The surface that this nanobody covers on the MPN domain-containing protein from Bdellovibrionales consists mostly of helices and loops, with a small contribution from a strand. It mixes aliphatic side chains with polar and charged ones.

The target sequence is: MKNLSSPDSIYHHLLPHVSFEQEEFWVLAMTSHLDLIQQKCLFRGTVDHCLIHPRDIFRYALSVNATGIVLVHTHPSGLSTPSHEDILVTKDLVAAAKLMKIPIWDHIIFTSADYFSFKKKHLL

The starting nanobody is: QVQLVESGGGLVQAGGSLRLSCVVSGSTSDYSSMGWYRQAPGKQRELVAAIISESYIYYVDSVKGRFTISKDNAKKTVYLQMNSLKPEDTADYFCNLGRRGRGIKPVWGQGTQVTVSS

Predicted starting complex, target first:
Amino acid sequence: MKNLSSPDSIYHHLLPHVSFEQEEFWVLAMTSHLDLIQQKCLFRGTVDHCLIHPRDIFRYALSVNATGIVLVHTHPSGLSTPSHEDILVTKDLVAAAKLMKIPIWDHIIFTSADYFSFKKKHLL
Amino acid sequence: QVQLVESGGGLVQAGGSLRLSCVVSGSTSDYSSMGWYRQAPGKQRELVAAIISESYIYYVDSVKGRFTISKDNAKKTVYLQMNSLKPEDTADYFCNLGRRGRGIKPVWGQGTQVTVSS
């Protein structure tokens, strides 16, 4: 299993698998030791906040017995900073994660050149 | 129909202050959060500050400690107090309301120009 304990390690791991032609939303299912269990692109195309529903994320996490998860989405624009809608949806997902007891350890926005970590910026 | 009107921009020397206002008119039931964005020439529009919920406020690192976002619900106005202004703060500033769901059209004002001279 691959250990992904930092935003930088997650970025370099997942970057070859994502596309910047459209927005993508990925879930990385992790063990308690931050080892990758499995990863999946849950949504591709125009990512709408009403399409990113907690049930889809946690259905996947439960199916692979995740202890915790990391969320990744891509910004084709090349700007890694979040929109205020990205921040709002992240707070809603964190609240759902608390009820499910499957923590979201980070949410990372990817561009082809850099990334933004919600955890490192104290937004998670 | 929701409309946003920004005001308060202008020319100011470095170290100075400006207060931007965004007056919101119309029904806001389809919108949940309030944000200030800026766009410098040749750059992408970036989020500067946002009120996400009653108790949660975001600032981009480059303005933290210098800018303050606030709102007055009675006046339906969102403010951005900008202190200790720097030349790199020069941009068009826009307010925006965060959409509650899919199919809701984004609403932007026309913006207000801030120019910080050295």

All structures here are predicted, and each outcome comes from comparing computed interfaces, not from measurement. Numbering is sequential along each chain and follows no antibody scheme.

In the starting complex, the target's His84 accepts or donates hydrogen bonds with binder Ser33 and Asn96, and lies against Tyr37, Leu47 and Ala50. The binder's CDR2 residues Ile52, Tyr56 and Tyr58 gather around target Ile87. In CDR3, Arg99 pairs with target Glu85, while Arg102 rests on target Cys50 and Leu51. From the framework, Gln44 reaches target Ser77 and Leu79, and Asp61 forms a salt bridge with target Lys121. Each variant is made from, and compared with, the best binder so far, called the reference.

The CDR3 mutation p.Gly98Glu is predicted to weaken binding. The glycine only grazes target His84 and Glu85, whereas glutamate lies against Ser83 and His84 and hydrogen-bonds to the His84 backbone. However, the pose shifts: binder Tyr37 moves its hydrogen bond from the backbone of target His84 to that of Pro82, Gln44 loses its bond to target Ser77, and Leu47 leaves target Ser83. Making room for the side chain apparently costs more than its contacts return.

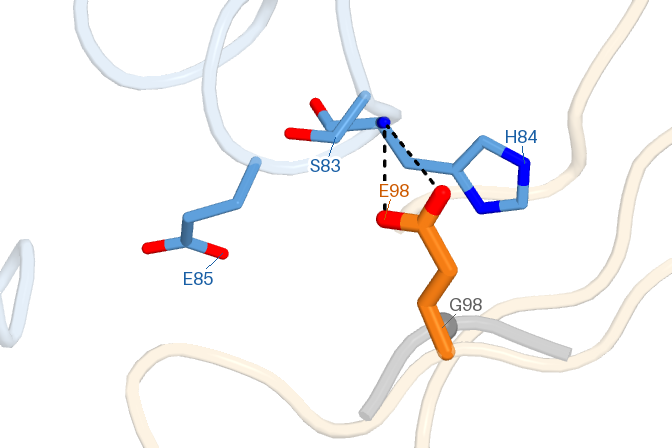
The p.Gly98Glu site with the old binder laid onto the new pose, showing the old side chain in gray, the new one in orange and target Ser83, His84 and Glu85 in blue. Only one of the repeated predictions is pictured each time, with dashes for its possible hydrogen bonds; the discussion ignores those that don't recur across predictions.

The variant p.Gly35Phe/p.Leu97Tyr is far less likely to bind, by the model. Gly35 in CDR1 and Leu97 in CDR3 both sit at the margin of target His84, with Leu97 also near Glu85. Aromatic rings may crowd this spot, but the variant cannot be placed reliably, and neither mutation can be blamed alone.

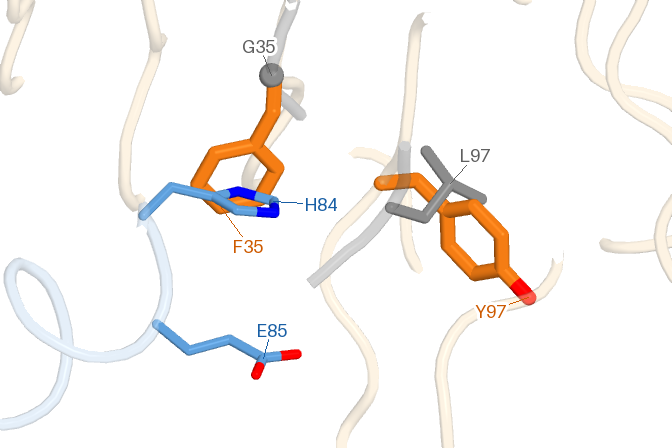
The p.Gly35Phe/p.Leu97Tyr variant laid onto the reference pose, with target His84 and Glu85.

With p.Gly35Glu/p.Arg102Ile, expected affinity falls sharply. One mutation puts a carboxylate where glycine skirts target His84, and the other shortens and neutralizes the side chain resting on target Cys50 and Leu51. No dependable complex emerges, so the cost of burying a charge at position 35 is only a possible explanation.

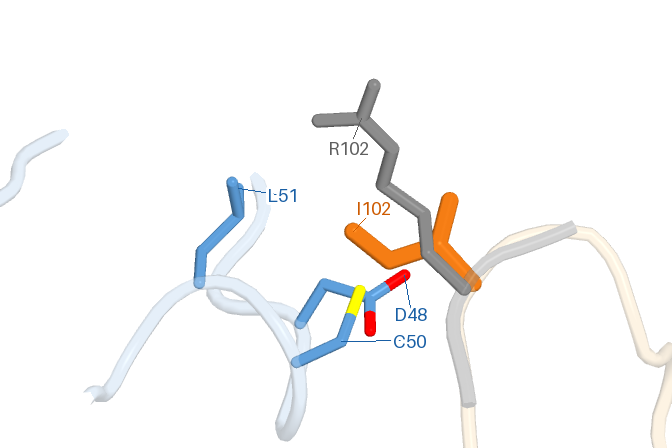
The p.Arg102Ile site, with the variant laid onto the reference pose beside target Asp48, Cys50 and Leu51.

The pair p.Gly35Lys/p.Gly98Ala greatly underperforms in silico. Both glycines border target His84, and without them the binding orientation is uncertain. Since aromatic, acidic and basic residues at position 35 all accompany large losses, limited space seems a likelier cause than charge, although each comes with a second mutation.

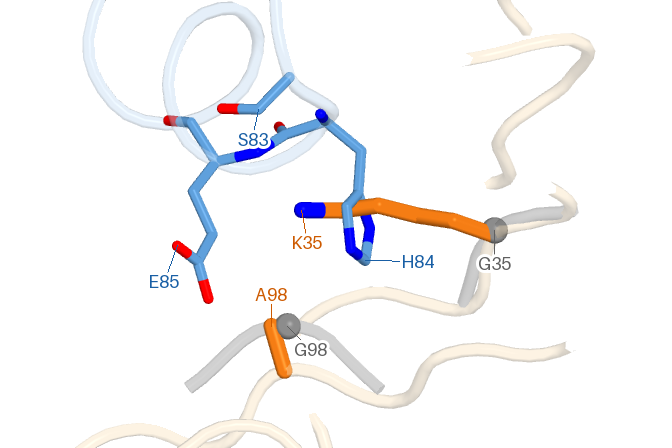
The p.Gly35Lys/p.Gly98Ala variant superposed on the reference pose, with target Ser83, His84 and Glu85.

In CDR2, p.Tyr58Gly is expected to reduce affinity. The tyrosine ring covers target Ile87 and Leu123. With glycine, the nanobody docks differently, and position 58 merely brushes target Leu88. The ring probably helps to fix the orientation by shielding these nonpolar side chains from water.

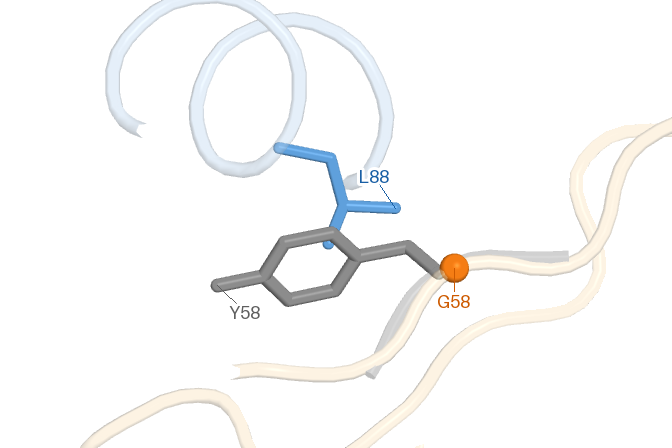
The p.Tyr58Gly site and target Leu88, with the old binder laid onto the new pose.

At the same position, p.Tyr58His is predicted to bind much more weakly. Histidine keeps a ring, but a smaller and more polar one that may suit target Ile87 and Leu123 poorly. Both replacements point to a need for tyrosine's broad surface. With no trustworthy pose, the contacts cannot explain why histidine fares worse than glycine.

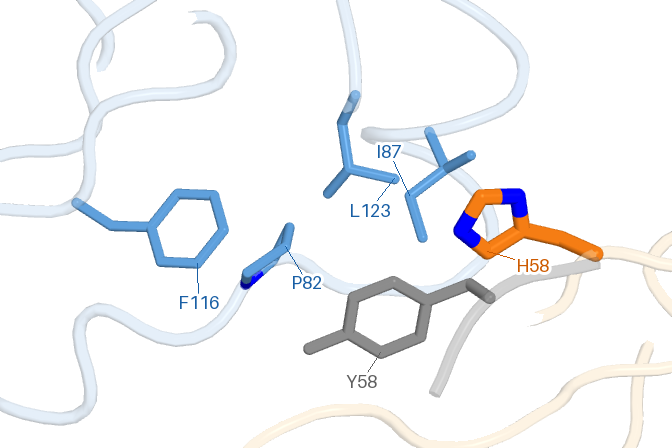
The p.Tyr58His site with target Pro82, Ile87, Phe116 and Leu123.

The CDR3 variant p.Pro106Ser outperforms the starting design in silico and becomes the reference. Neither proline nor serine keeps a lasting contact with the target, so direct interactions do not explain the gain. Removing proline's backbone constraint may let the loop settle more favorably.

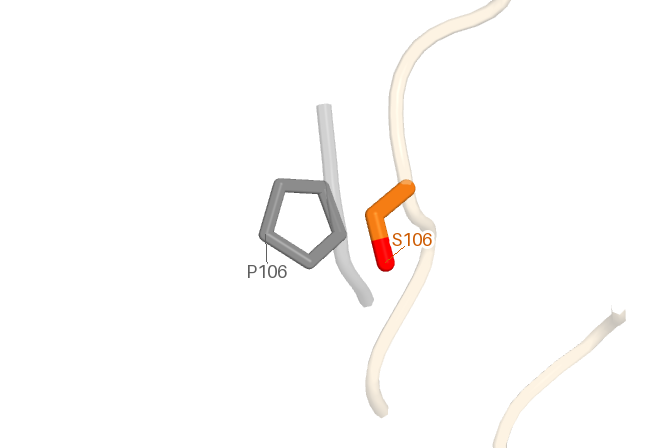
The p.Pro106Ser site, with no target residue close enough to be drawn.

The combination p.Ser33Arg/p.Gly98Leu is expected to reduce affinity greatly. In the reference, Ser33 of CDR1 hydrogen-bonds to target His84, and Gly98 lies at the edge of His84 and Glu85. Both replacements are much larger and could obstruct the histidine. The model finds no convincing arrangement, and their separate effects are unknown.

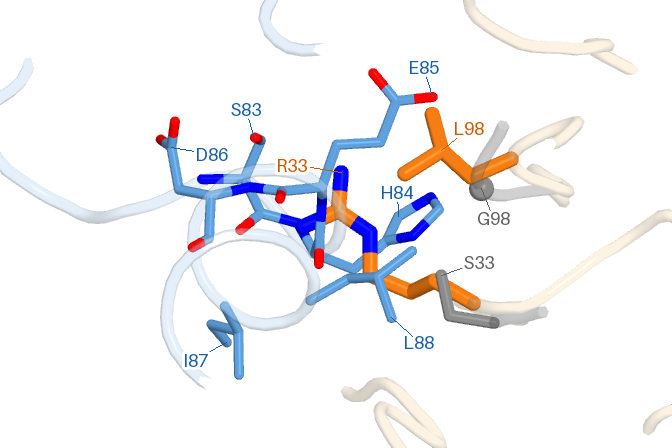
The p.Ser33Arg/p.Gly98Leu variant laid onto the reference pose, with target residues Ser83 through Leu88.

The mutation p.Arg102Lys leaves predicted binding about the same, and the reference stands. In this reference, the arginine lies against target Leu51 and hydrogen-bonds to its backbone, but also approaches the like charge of target Arg55. Lysine only skims target Asp48, Cys50 and Leu51. Lost contact and relieved repulsion may roughly cancel.

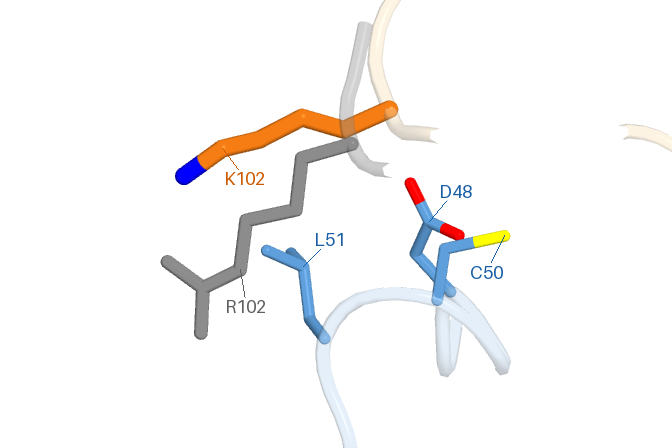
The p.Arg102Lys site with target Asp48, Cys50 and Leu51.

The variant p.Ala50Ser/p.Arg102Lys is predicted to bind more tightly, and both mutations are carried forward. Binder Ala50 in CDR2 has only a glancing contact with target His84 in the reference, whereas serine hydrogen-bonds to it with little added bulk. Binder Ile52 loses its contact with His84, but Tyr56 gains a hydrogen bond to the backbone of target Leu123, and Tyr58 extends over target Pro82 and Phe116. Lys102 scarcely reaches target Leu51. Because the lysine alone makes no clear difference, the serine is the likely source of the gain.

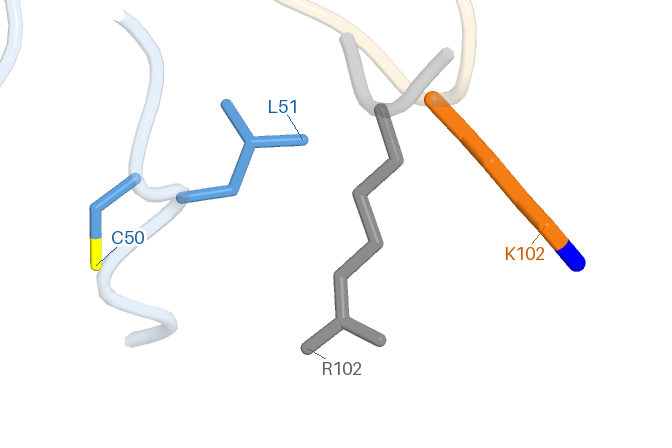
The p.Arg102Lys site in this variant, with target Cys50 and Leu51.

With p.Tyr31Phe/p.Gly101Glu, the nanobody is more likely to bind, by the model, and this variant becomes the reference. Position 31 in CDR1 has no persistent target contact with or without its hydroxyl, and Glu101 in CDR3 adds only a faint touch on target Cys50. Elsewhere, binder Gln44 settles back against target Leu79, and Lys102 against target Leu51. The benefit appears indirect and cannot be assigned to either mutation.

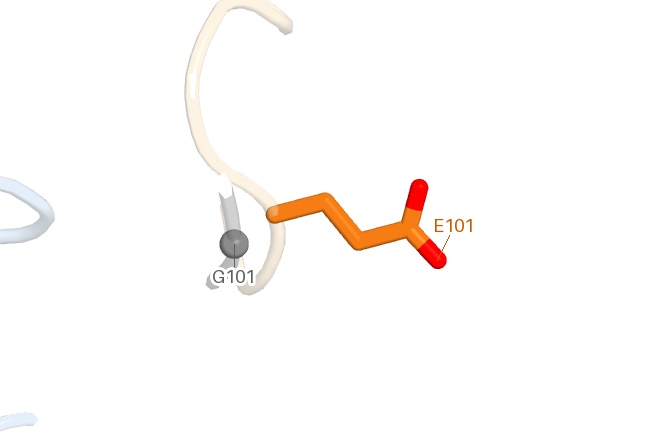
The p.Gly101Glu site, with no target residue near enough to appear.

The pair p.Gly35Asp/p.Tyr56Asn underperforms by a wide margin in silico. In the reference, Tyr56 spans target Ile87, Lys91 and Leu123, and Gly35 adjoins target His84. The variant binds in another orientation in the model, with Asp35 forming a salt bridge to target Lys121, and Asn56 lying on target Leu79 and hydrogen-bonding to Ser80 and Asp114. These largely polar contacts apparently fail to compensate for the original packing.

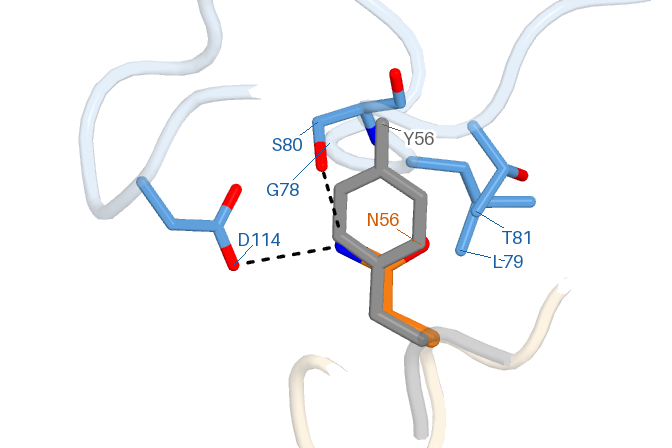
The p.Tyr56Asn site with target Gly78, Leu79, Ser80, Thr81 and Asp114, the old binder laid onto the new pose.

The variant p.Gly35Pro/p.Tyr58Gly is predicted to bind far more weakly. It removes the ring that covers target Pro82, Ile87, Phe116 and Leu123, and puts a rigid proline in place of the glycine beside target His84. Either lost packing or backbone strain could be responsible, but the predicted complex is too uncertain to distinguish them.

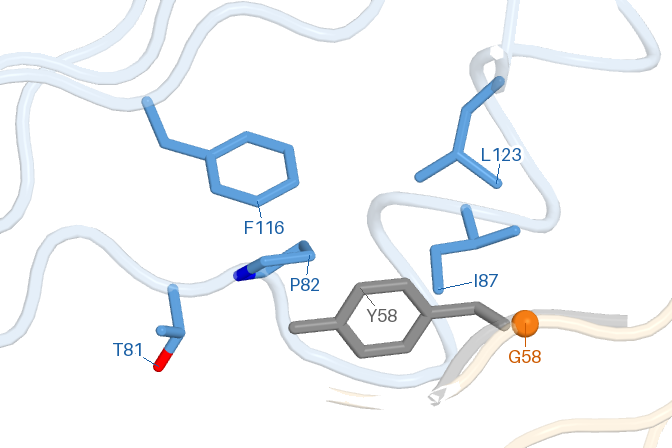
The p.Tyr58Gly site, with the variant laid onto the reference pose beside target Thr81, Pro82, Ile87, Phe116 and Leu123.

In CDR3, p.Arg99Tyr/p.Arg100Lys makes binding much less likely, by the model. Arg99 in the reference forms a salt bridge with target Asp48, leans on Cys50 and hydrogen-bonds through its own backbone to Glu85. Arg100 only grazes target Cys50 and Leu88. Tyrosine cannot supply the ion pair, which is a plausible reason for the loss, though the mutations are not separated and the variant has no reliable pose.

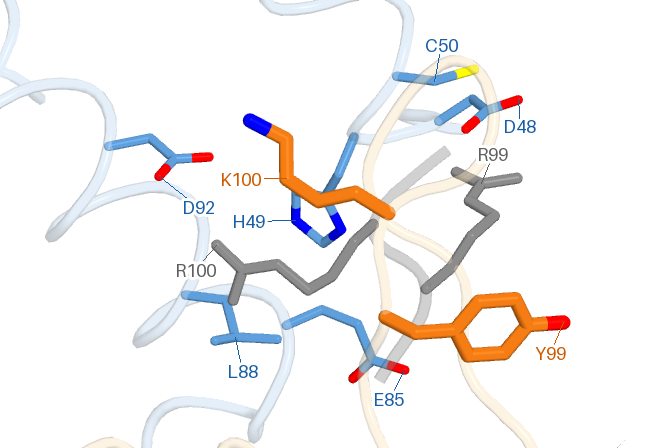
The p.Arg99Tyr/p.Arg100Lys sites with target Asp48, His49, Cys50, Glu85, Leu88 and Asp92.

The combination p.Tyr56Met/p.Arg100Lys is expected to reduce affinity. Methionine keeps the contact with target Leu123, but loses tyrosine's hydrogen bond to that backbone and its packing against Ile87 and Lys91. Binder Lys100 makes no sustained contact, while Lys102 gains one with target Cys50. A flexible thioether seems an incomplete substitute for a hydroxyl-bearing ring, although the change at position 100 may contribute.

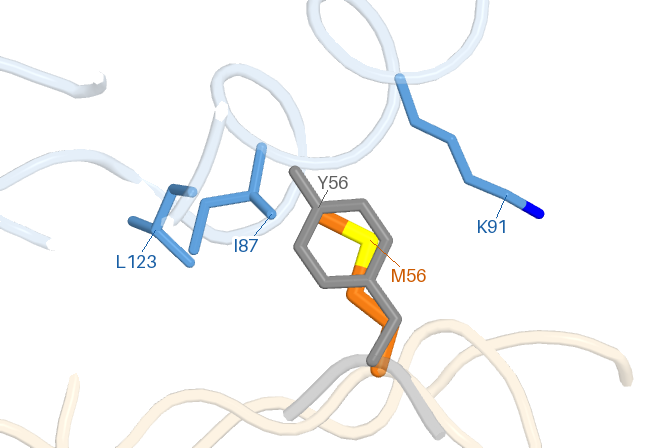
The p.Tyr56Met site with target Ile87, Lys91 and Leu123.

The best design overall carries p.Tyr31Phe/p.Ala50Ser/p.Gly101Glu/p.Arg102Lys/p.Pro106Ser. It far outperforms the starting nanobody in silico, and its interface is predicted with confidence.

Its sequence is: QVQLVESGGGLVQAGGSLRLSCVVSGSTSDFSSMGWYRQAPGKQRELVASIISESYIYYVDSVKGRFTISKDNAKKTVYLQMNSLKPEDTADYFCNLGRREKGIKSVWGQGTQVTVSS

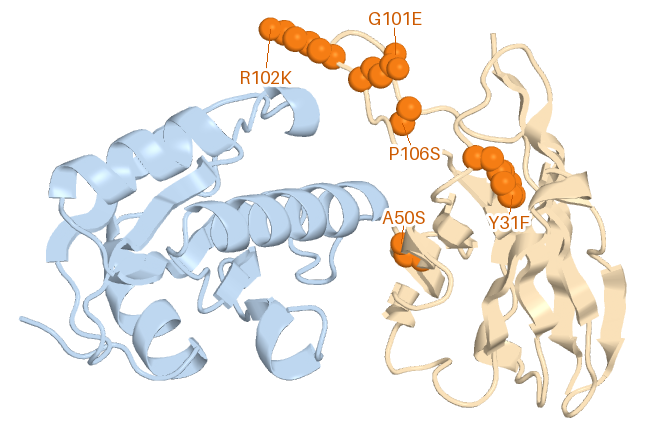
The whole final complex, with the target in pale blue, the binder in pale orange and the side chains that differ from the start as orange spheres.

The predictions favor a binder that encloses target His84 without crowding it. Binder Tyr37 and Leu47 provide the packing, a small hydrogen-bonding serine suits position 50, and glycine is best retained at 35 and 98. The neighboring nonpolar patch, formed by target Pro82, Ile87, Leu88, Phe116 and Leu123, is served by binder Ile52 and by tyrosines at 56 and 58. Around these, binder Arg99 and Asp61 supply charges complementary to target Asp48 and Lys121, and Gln44 hydrogen-bonds to the backbone of target Ser77. Binder position 102 accepts arginine or lysine, and serine is favored over proline at 106, away from the contact surface.

The changes to avoid are bulky additions near target His84, replacement of either CDR2 tyrosine, and loss of the positive charge at binder position 99, with the caution that much of this evidence comes from paired mutations. The predictions also disfavor new contacts that come at the price of displacing the nanobody from its pose.